A phenylalanine on a loop near the start of the target's chain marked one end of the binding site, an aromatic ring among polar and charged neighbours. From there the site ran across a hydrophobic patch to a helix bearing several lysines. The target was a helix-turn-helix domain-containing protein from the Terrabacteria group, and the binder was a 78-residue minibinder with two helices.

Target sequence: MNMNNFEKLYTIEDIAKMTRLTSRTIRNYLKDGILEGKKIGGQWRFTMKDIENFFDNSKSKEEVRATQNNEVLDFLKGKNVDSQKEVQICTIIDLHCKNILEGKELSKKLITIINEDEEAVKNGAKFSYEYIKESSKARFALFGDPEFIIKTLKTLEK

Starting binder: MSEEERERIRRISRRVDREAMEELKRMMNRYRELKAEFERAEFAGDEEEAARVYRMIEKAEERAMKQFRYILMLLPED

Computed backbone of the complex, before any changes:
């Protein structure tokens, strides 16, 4: 009876898939101590509680943001190792938003697309978001294949 | 924008973030409740109920993962 698992355990790869981060990033978070787990048989294992604790940790928010800022640089250097598609696109989009709430609404629309499109995520779809209050802009860095980029651009176009 | 409007926007923004985290906590509580139900069904030998609850656990897990991704996108400068 395979349903007798009292505590489901996740691998590094599971967490990377769940968070839309790379396995390398997850290993860096482990090394830095903001993600905690248990090594069983030489391999890292995590509970759902470990994942919840990661999101409750204020240092995690800072590290995730740093990761997002580095993704554009990695693309420019040809280091986008998690994408194997023939065509990979990175685009930066600045949109006028009178306040941070408008930016959050746009970000919510994009995350809805990602949550509904598992195939796009398998093909490297992700984005980062920043609100630039000095110029009243939301800045998005979009990563993905052409189909995903076109879909997200149409959503942001309004 | 006046200082009063800026402060109002900051309050609303913090509330949006707080509500997203509170929703995650509710999702995690439901997940834990379902795990307890699964354990009881397994202990009772009720294989049909255990299988049903396990499928509910899978759905609760999926909902929590989607909320995690939403929270990651709310990580603003402010």
């Amino acid at each position: 009876m395979n349903m007798n698992n009292f505590e489901k355990l996740y691998t590094i790869e599971d967490i990377a898939k769940m968070t839309r981060l790379t396995s390398r990033t997850i290993r860096n978070y482990l090394k830095d101590g903001i993600l905690e787990g248990k090594k069983i048989g030489g391999q890292w294992r995590f509970t759902m509680k470990d994942i919840e604790n990661f999101f409750d940790n204020s240092k995690s928010k800072e590290e995730v943001r740093a990761t997002q800022n580095n993704e554009v640089l990695d693309f420019l250097k040809g280091k986008n190792v998690d994408s194997q598609k023939e065509v990979q696109i990175c685009t930066i989009i600045d949109l006028h938003c009178k306040n941070i709430l408008e930016g959050k609404e746009l970000s919510k629309k994009l995350i809805t697309i990602i949550n509904e499109d598992e195939e796009a995520v398998k093909n490297g779809a992700k984005f980062s978001y920043e609100y630039i209050k000095e110029s009243s802009k939301a800045r998005f860095a979009l990563f993905g294949d052409p189909e995903f980029i076109i879909k997200t651009l149409k959503t942001l176009e309004k | 924008m006046s200082e009063e409007e800026r402060e109002r926007i900051r309050r609303i923004s913090r509330r949006v973030d707080r509500e997203a985290m509170e929703e995650l906590k509710r999702m995690m509580n439901r997940y834990r409740e379902l795990k307890a139900e699964f354990e009881r069904a397994e202990f009772a030998g009720d294989e049909e109920e255990a299988a049903r609850v396990y499928r509910m656990i899978e759905k609760a897990e999926e909902r929590a993962m989607k909320q995690f991704r939403y929270i990651l996108m709310l990580l603003p400068e402010d």

Computation, not measurement, supplied every structure and every judgement of whether binding rose, fell or held.

In the starting model, the binder's first helix ran from target L101 and K104, past M48 and E52, to that phenylalanine, F6. Its second helix laid hydrophobic side chains against target M18, F55, V64 and I111. Each mutant was built on the best design so far and ranked against it.

The first mutant carried F68→I in the second helix, where the binder's ring had nestled among target M48, I51, E52 and F55. The predicted consequence was roughly preserved binding, and the starting design stayed. The mutant could not be placed reliably on the target, so the isoleucine's contacts remained unknown.

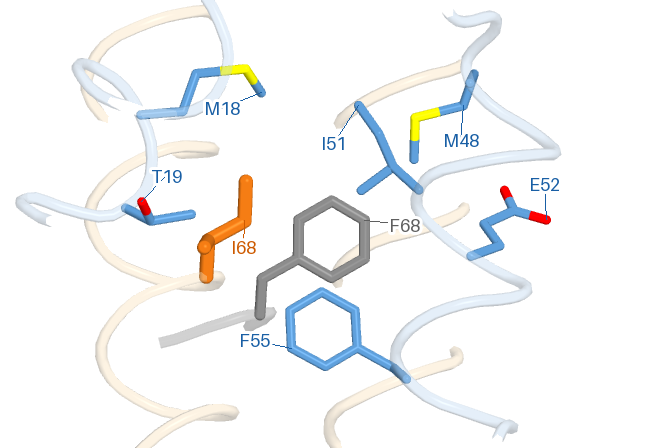
F68→I beside target M48, I51, E52 and F55, with the old side chain gray, the new one orange and target residues blue. Throughout, dashed lines are the polar contacts of just the one model drawn; only those that persist from model to model count as bonds in the text.

Next came F68→P + R69→V, replacing the same ring and an arginine that touched target R20 and I111 and hydrogen-bonded to N115. Relative to the start, this mutant was predicted to bind worse. Its position was also uncertain. Proline may have disrupted the helix, though the loss of the arginine could have mattered too.

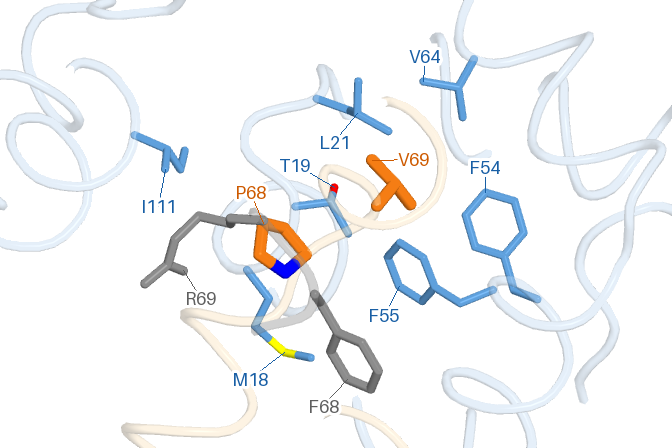
F68→P + R69→V laid onto the earlier design's pose, near target M18, F55, V64 and I111.

K35→W + L75→G replaced a first-helix lysine, salt-bridged to target E7, and a leucine in the binder's tail that rested on target K61 and V64. Once these edits were made, the binder was expected to grip far more tightly, and both were carried forward. The tryptophan lay against target N4, F6, E7 and K8, with a backbone hydrogen bond to N4, while the glycine only grazed target K61 and Y129. A broad ring plausibly suited the target's loop, but this pair alone could not assign the credit.

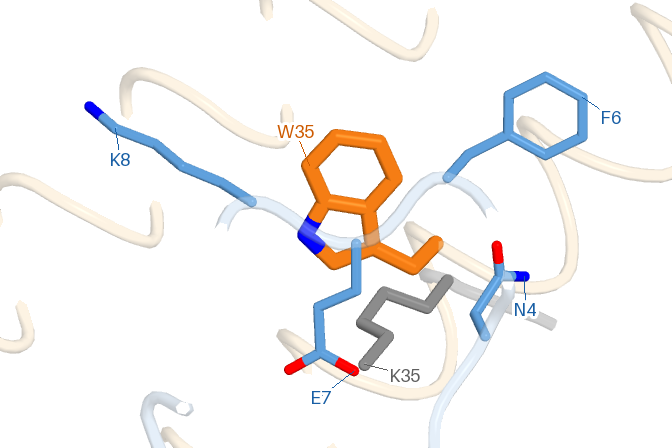
K35→W beside target N4, F6, E7 and K8.

S13→F + P76→D removed a first-helix serine that hydrogen-bonded to target K104 and a tail proline that leaned on target R65. The computed verdict on binding was much worsened. No trustworthy model of the complex emerged, so crowding near target K104 and a floppier tail were only guesses.

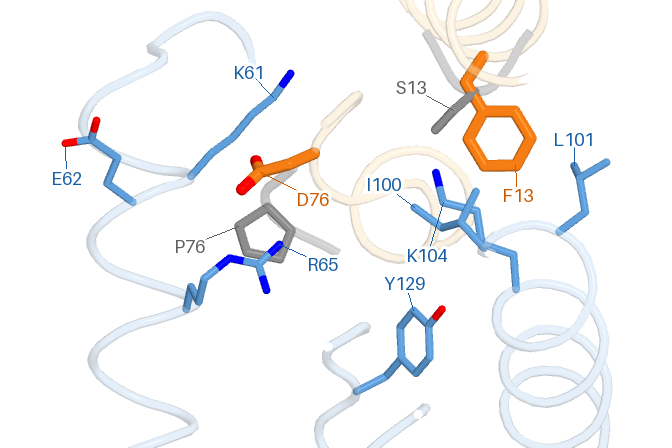
S13→F + P76→D with target R65, L101 and K104.

W35→N put a small amide in place of the ring covering target N4, F6, E7 and K8. The consequence was weakened binding in the prediction. Asparagine merely brushed target F6, and binder F43 lost its contact with that residue, suggesting that a short polar side chain covered too little of the loop.

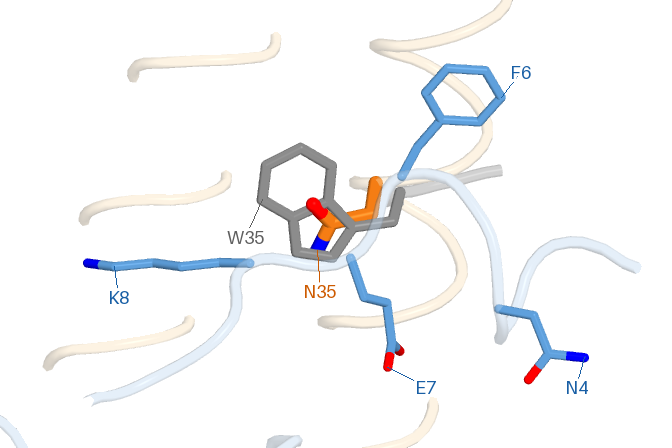
W35→N with target N4, F6, E7 and K8.

W35→K exchanged the same loop-covering tryptophan for the original lysine, leaving binder G75 in place. Relative to the best design so far, it was predicted to bind far worse. The lysine hardly reached target F6 and K8, and binder E42 and F43 both came away from F6. This isolated the tryptophan as the main source of the earlier gain, probably because its flat surface helped seat this end of the binder.

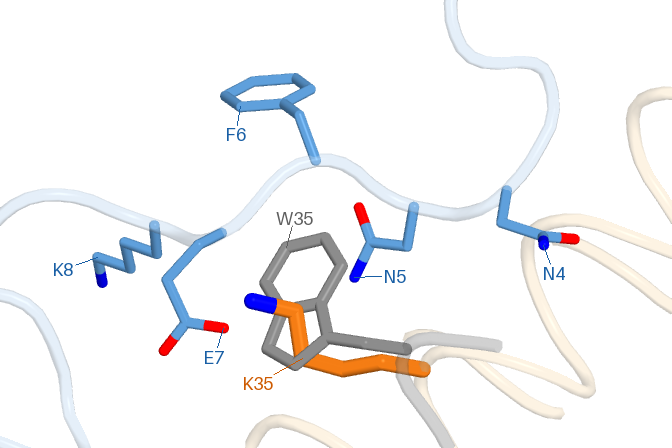
W35→K along the target stretch from N4 to K8.

M21→K changed a first-helix methionine that lay against target D56. With this edit made, the modelled grip was about as tight as before, and methionine stayed. The lysine sat near the like charge of target K61, and binder K25 lost its salt bridge to target D56. These contacts did not explain why the cost was negligible.

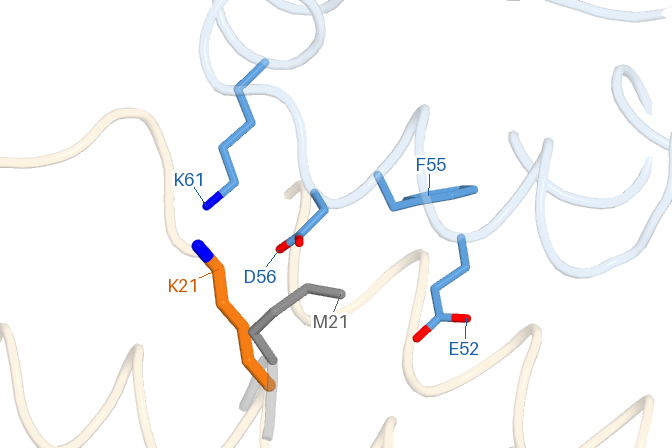
M21→K near target E52, F55, D56 and K61.

E39→H + L72→I altered both helices. The glutamate had hydrogen-bonded to target N4 and touched F6, while the leucine had met target T19, F55 and V64. The verdict on predicted binding was worsened. Histidine bonded to the backbone of target F6, but binder W35 and F38 lost contact with that residue. Isoleucine kept target V64 and reached K61 and R65, leaving T19 and F55. Either disturbance could have been responsible.

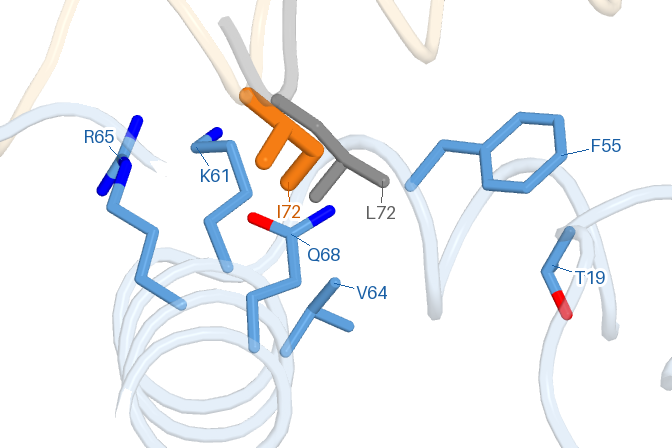
L72→I among target T19, F55, K61, V64 and R65.

M73→A trimmed a second-helix methionine that reached target I111, F127, S128, Y129 and F140. The computed consequence was strengthened binding, and this became the best design so far. Alanine retained only the contact with target I111 and a backbone hydrogen bond to S107. Elsewhere, binder I71 gained target K61 and R65, and binder V16 met target K104. Perhaps the methionine, for all its contacts, had kept the helix from settling.

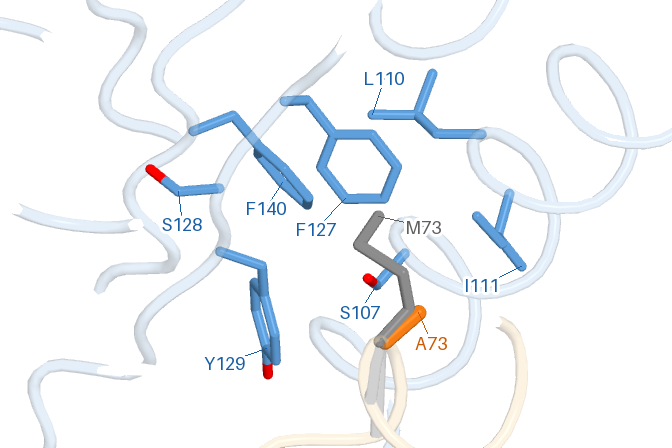
M73→A with target S107, I111, F127, Y129 and F140.

K25→N shortened a first-helix lysine that, in this design, only skimmed target E52 and D56. Relative to the best design so far, the mutant was expected to bind worse. Asparagine kept just a faint touch on target E52. A positive charge near these acidic residues may have helped even without close contact, since electrostatic attraction acts over a distance.

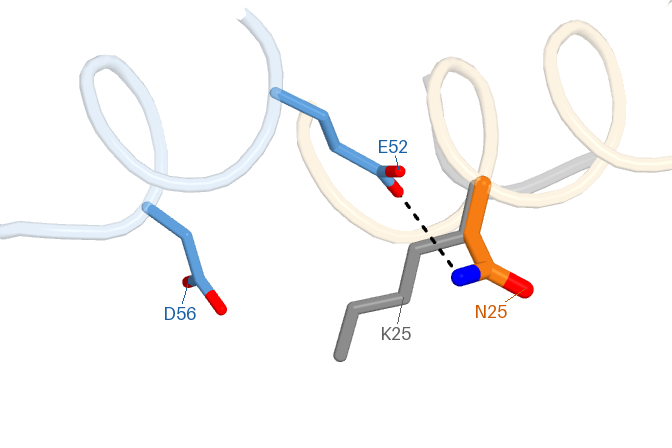
K25→N beside target E52 and D56.

F38→L + A73→N replaced a first-helix ring touching target F6 and the alanine beside target I111. Once both edits were in, the predicted grip was far looser. Leucine still touched target F6, while asparagine traded target I111 for F127, and the contacts recently gained by binder V16 and I71 disappeared. That fitted a preference for a small residue at binder position 73, although the missing ring could have contributed.

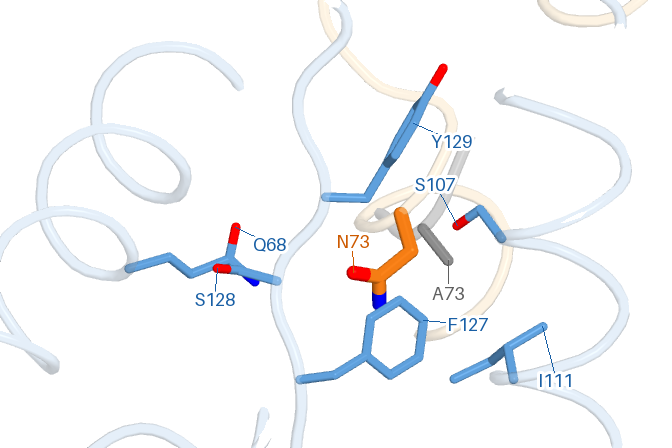
A73→N with target S107, I111 and F127.

E61→D + K66→N shortened two second-helix residues. The glutamate had formed a salt bridge with target K8 and a hydrogen bond with Y10, and the lysine had met target N115 and paired with E116. The modelled verdict was sharply worsened binding. The binder shifted, its aspartate pairing with target K17 and its asparagine meeting target I114 and N115. The longer charged side chains had probably helped hold it in register.

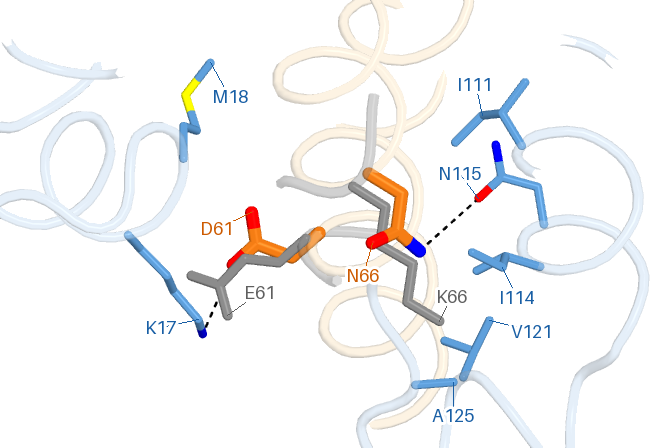
E61→D + K66→N, with the old binder laid onto the new pose, near target K17, I114 and N115.

M65→L + F68→L changed the second-helix methionine on target M18 and the ring among target M48, I51, E52 and F55. The predicted consequence was essentially preserved binding, and neither edit was kept. Binder L65 still met target M18, whereas binder L68 held only target F55. This patch apparently tolerated other hydrophobic shapes.

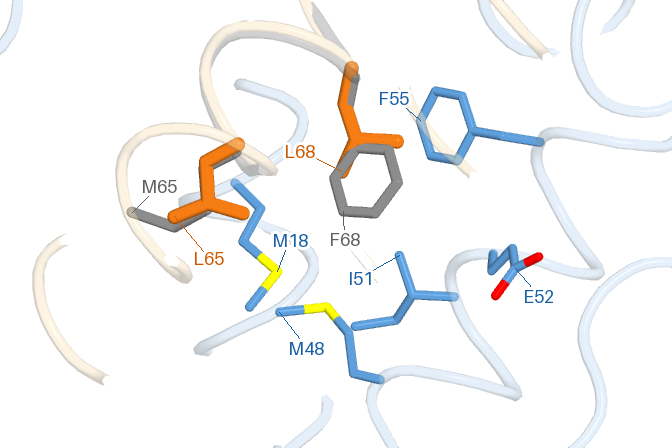
M65→L + F68→L with target M18, M48, I51 and F55.

F68→M put a flexible chain in place of that same ring in the hydrophobic patch. Relative to the best design so far, it was computed to bind about the same, so phenylalanine remained. Methionine reached target I51 and F55 but not M48 or E52, again suggesting that an aromatic ring was dispensable here.

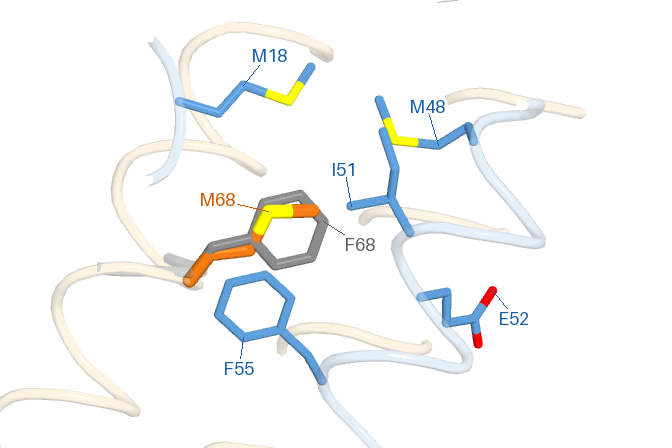
F68→M among target M48, I51, E52 and F55.

Y70→L + A73→N replaced a second-helix tyrosine lying on target K108 and I111, together with the alanine that also touched I111. With these edits made, the binder was expected to hold more loosely. Leucine kept only target K108, and asparagine again turned to target F127, so both let go of I111. The asparagine was a recurring suspect, but it was never tried alone.

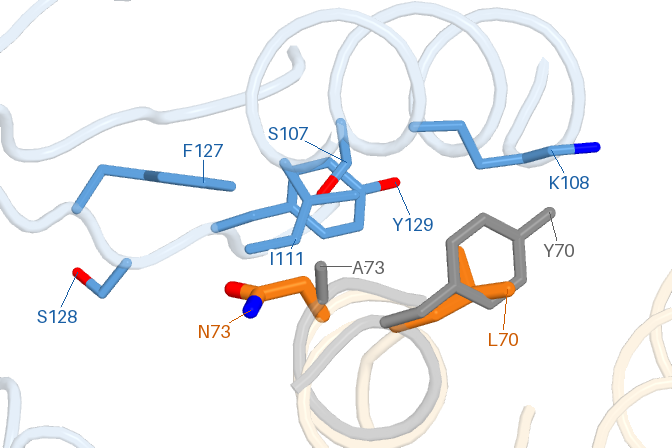
Y70→L + A73→N with target S107, K108, I111 and F127.

I9→W + W35→Y changed a first-helix isoleucine on target N99 and L101, and the tryptophan on target F6, E7 and K8. The computed binding verdict was steady, and the pair was not carried forward. Binder W9 kept the isoleucine's partners, while the tyrosine covered the target's loop and hydrogen-bonded to the backbone of K8. Another broad aromatic thus seemed able to serve where asparagine and lysine had not, unless the two edits offset each other.

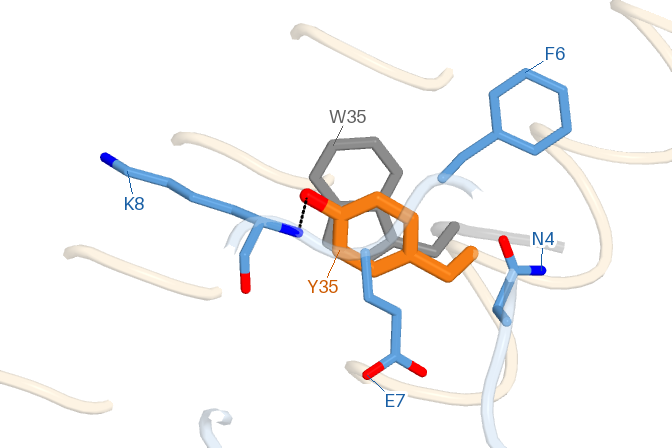
W35→Y beside target N4, F6, E7 and K8.

N29→R + F68→I altered a first-helix asparagine with no lasting target contact and, again, the ring among target M48, I51, E52 and F55. The predicted consequence was strengthened binding, and both edits were kept. Arginine found no stable partner either, isoleucine touched only target F55, and binder Y31 gained target E7. These contacts did not readily explain the gain. F68→I alone had been neutral, but in a different background, so neither edit could claim the credit.

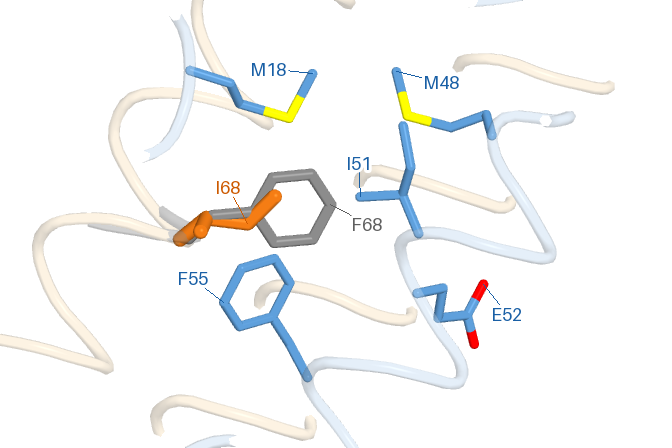
F68→I with target M18, M48, I51, E52 and F55.

That mutant was the best of the series. It differed from the start by N29→R + K35→W + F68→I + M73→A + L75→G and was predicted to bind far better, with a confidently modelled interface.

Final binder: MSEEERERIRRISRRVDREAMEELKRMMRRYRELWAEFERAEFAGDEEEAARVYRMIEKAEERAMKQIRYILALGPED

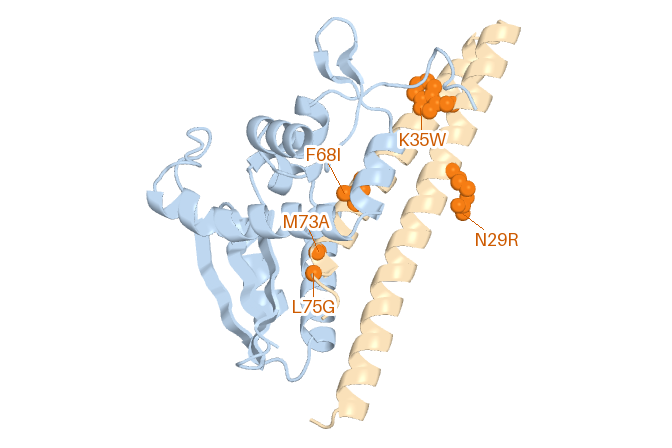
The whole final complex, with the target pale blue, the binder pale orange and the side chains that differ from the start as orange spheres.

What the predictions favored most clearly was a broad aromatic at binder position 35, tryptophan or possibly tyrosine, spread over the target's N4 to K8 loop, with binder F38, E39, E42 and F43 gathered around target F6. At the central patch, hydrophobic residues at binder positions 65, 68 and 72 carried the interface. Position 68 accepted several shapes, while the best design retained leucine at 72. Beside target I111, binder position 73 did best with a small alanine, next to Y70.

The favored designs also kept their polar anchors: binder K25 near target D56, binder E61 on target K8 and Y10, binder K66 by target N115, and binder S13 and D17 on target K104. Single edits argued against asparagine or lysine at binder position 35, asparagine at 25 and methionine at 73. Paired edits argued, less certainly, against asparagine at 73, a bulky ring at 13, shorter side chains at 61 and 66, and proline within the second helix.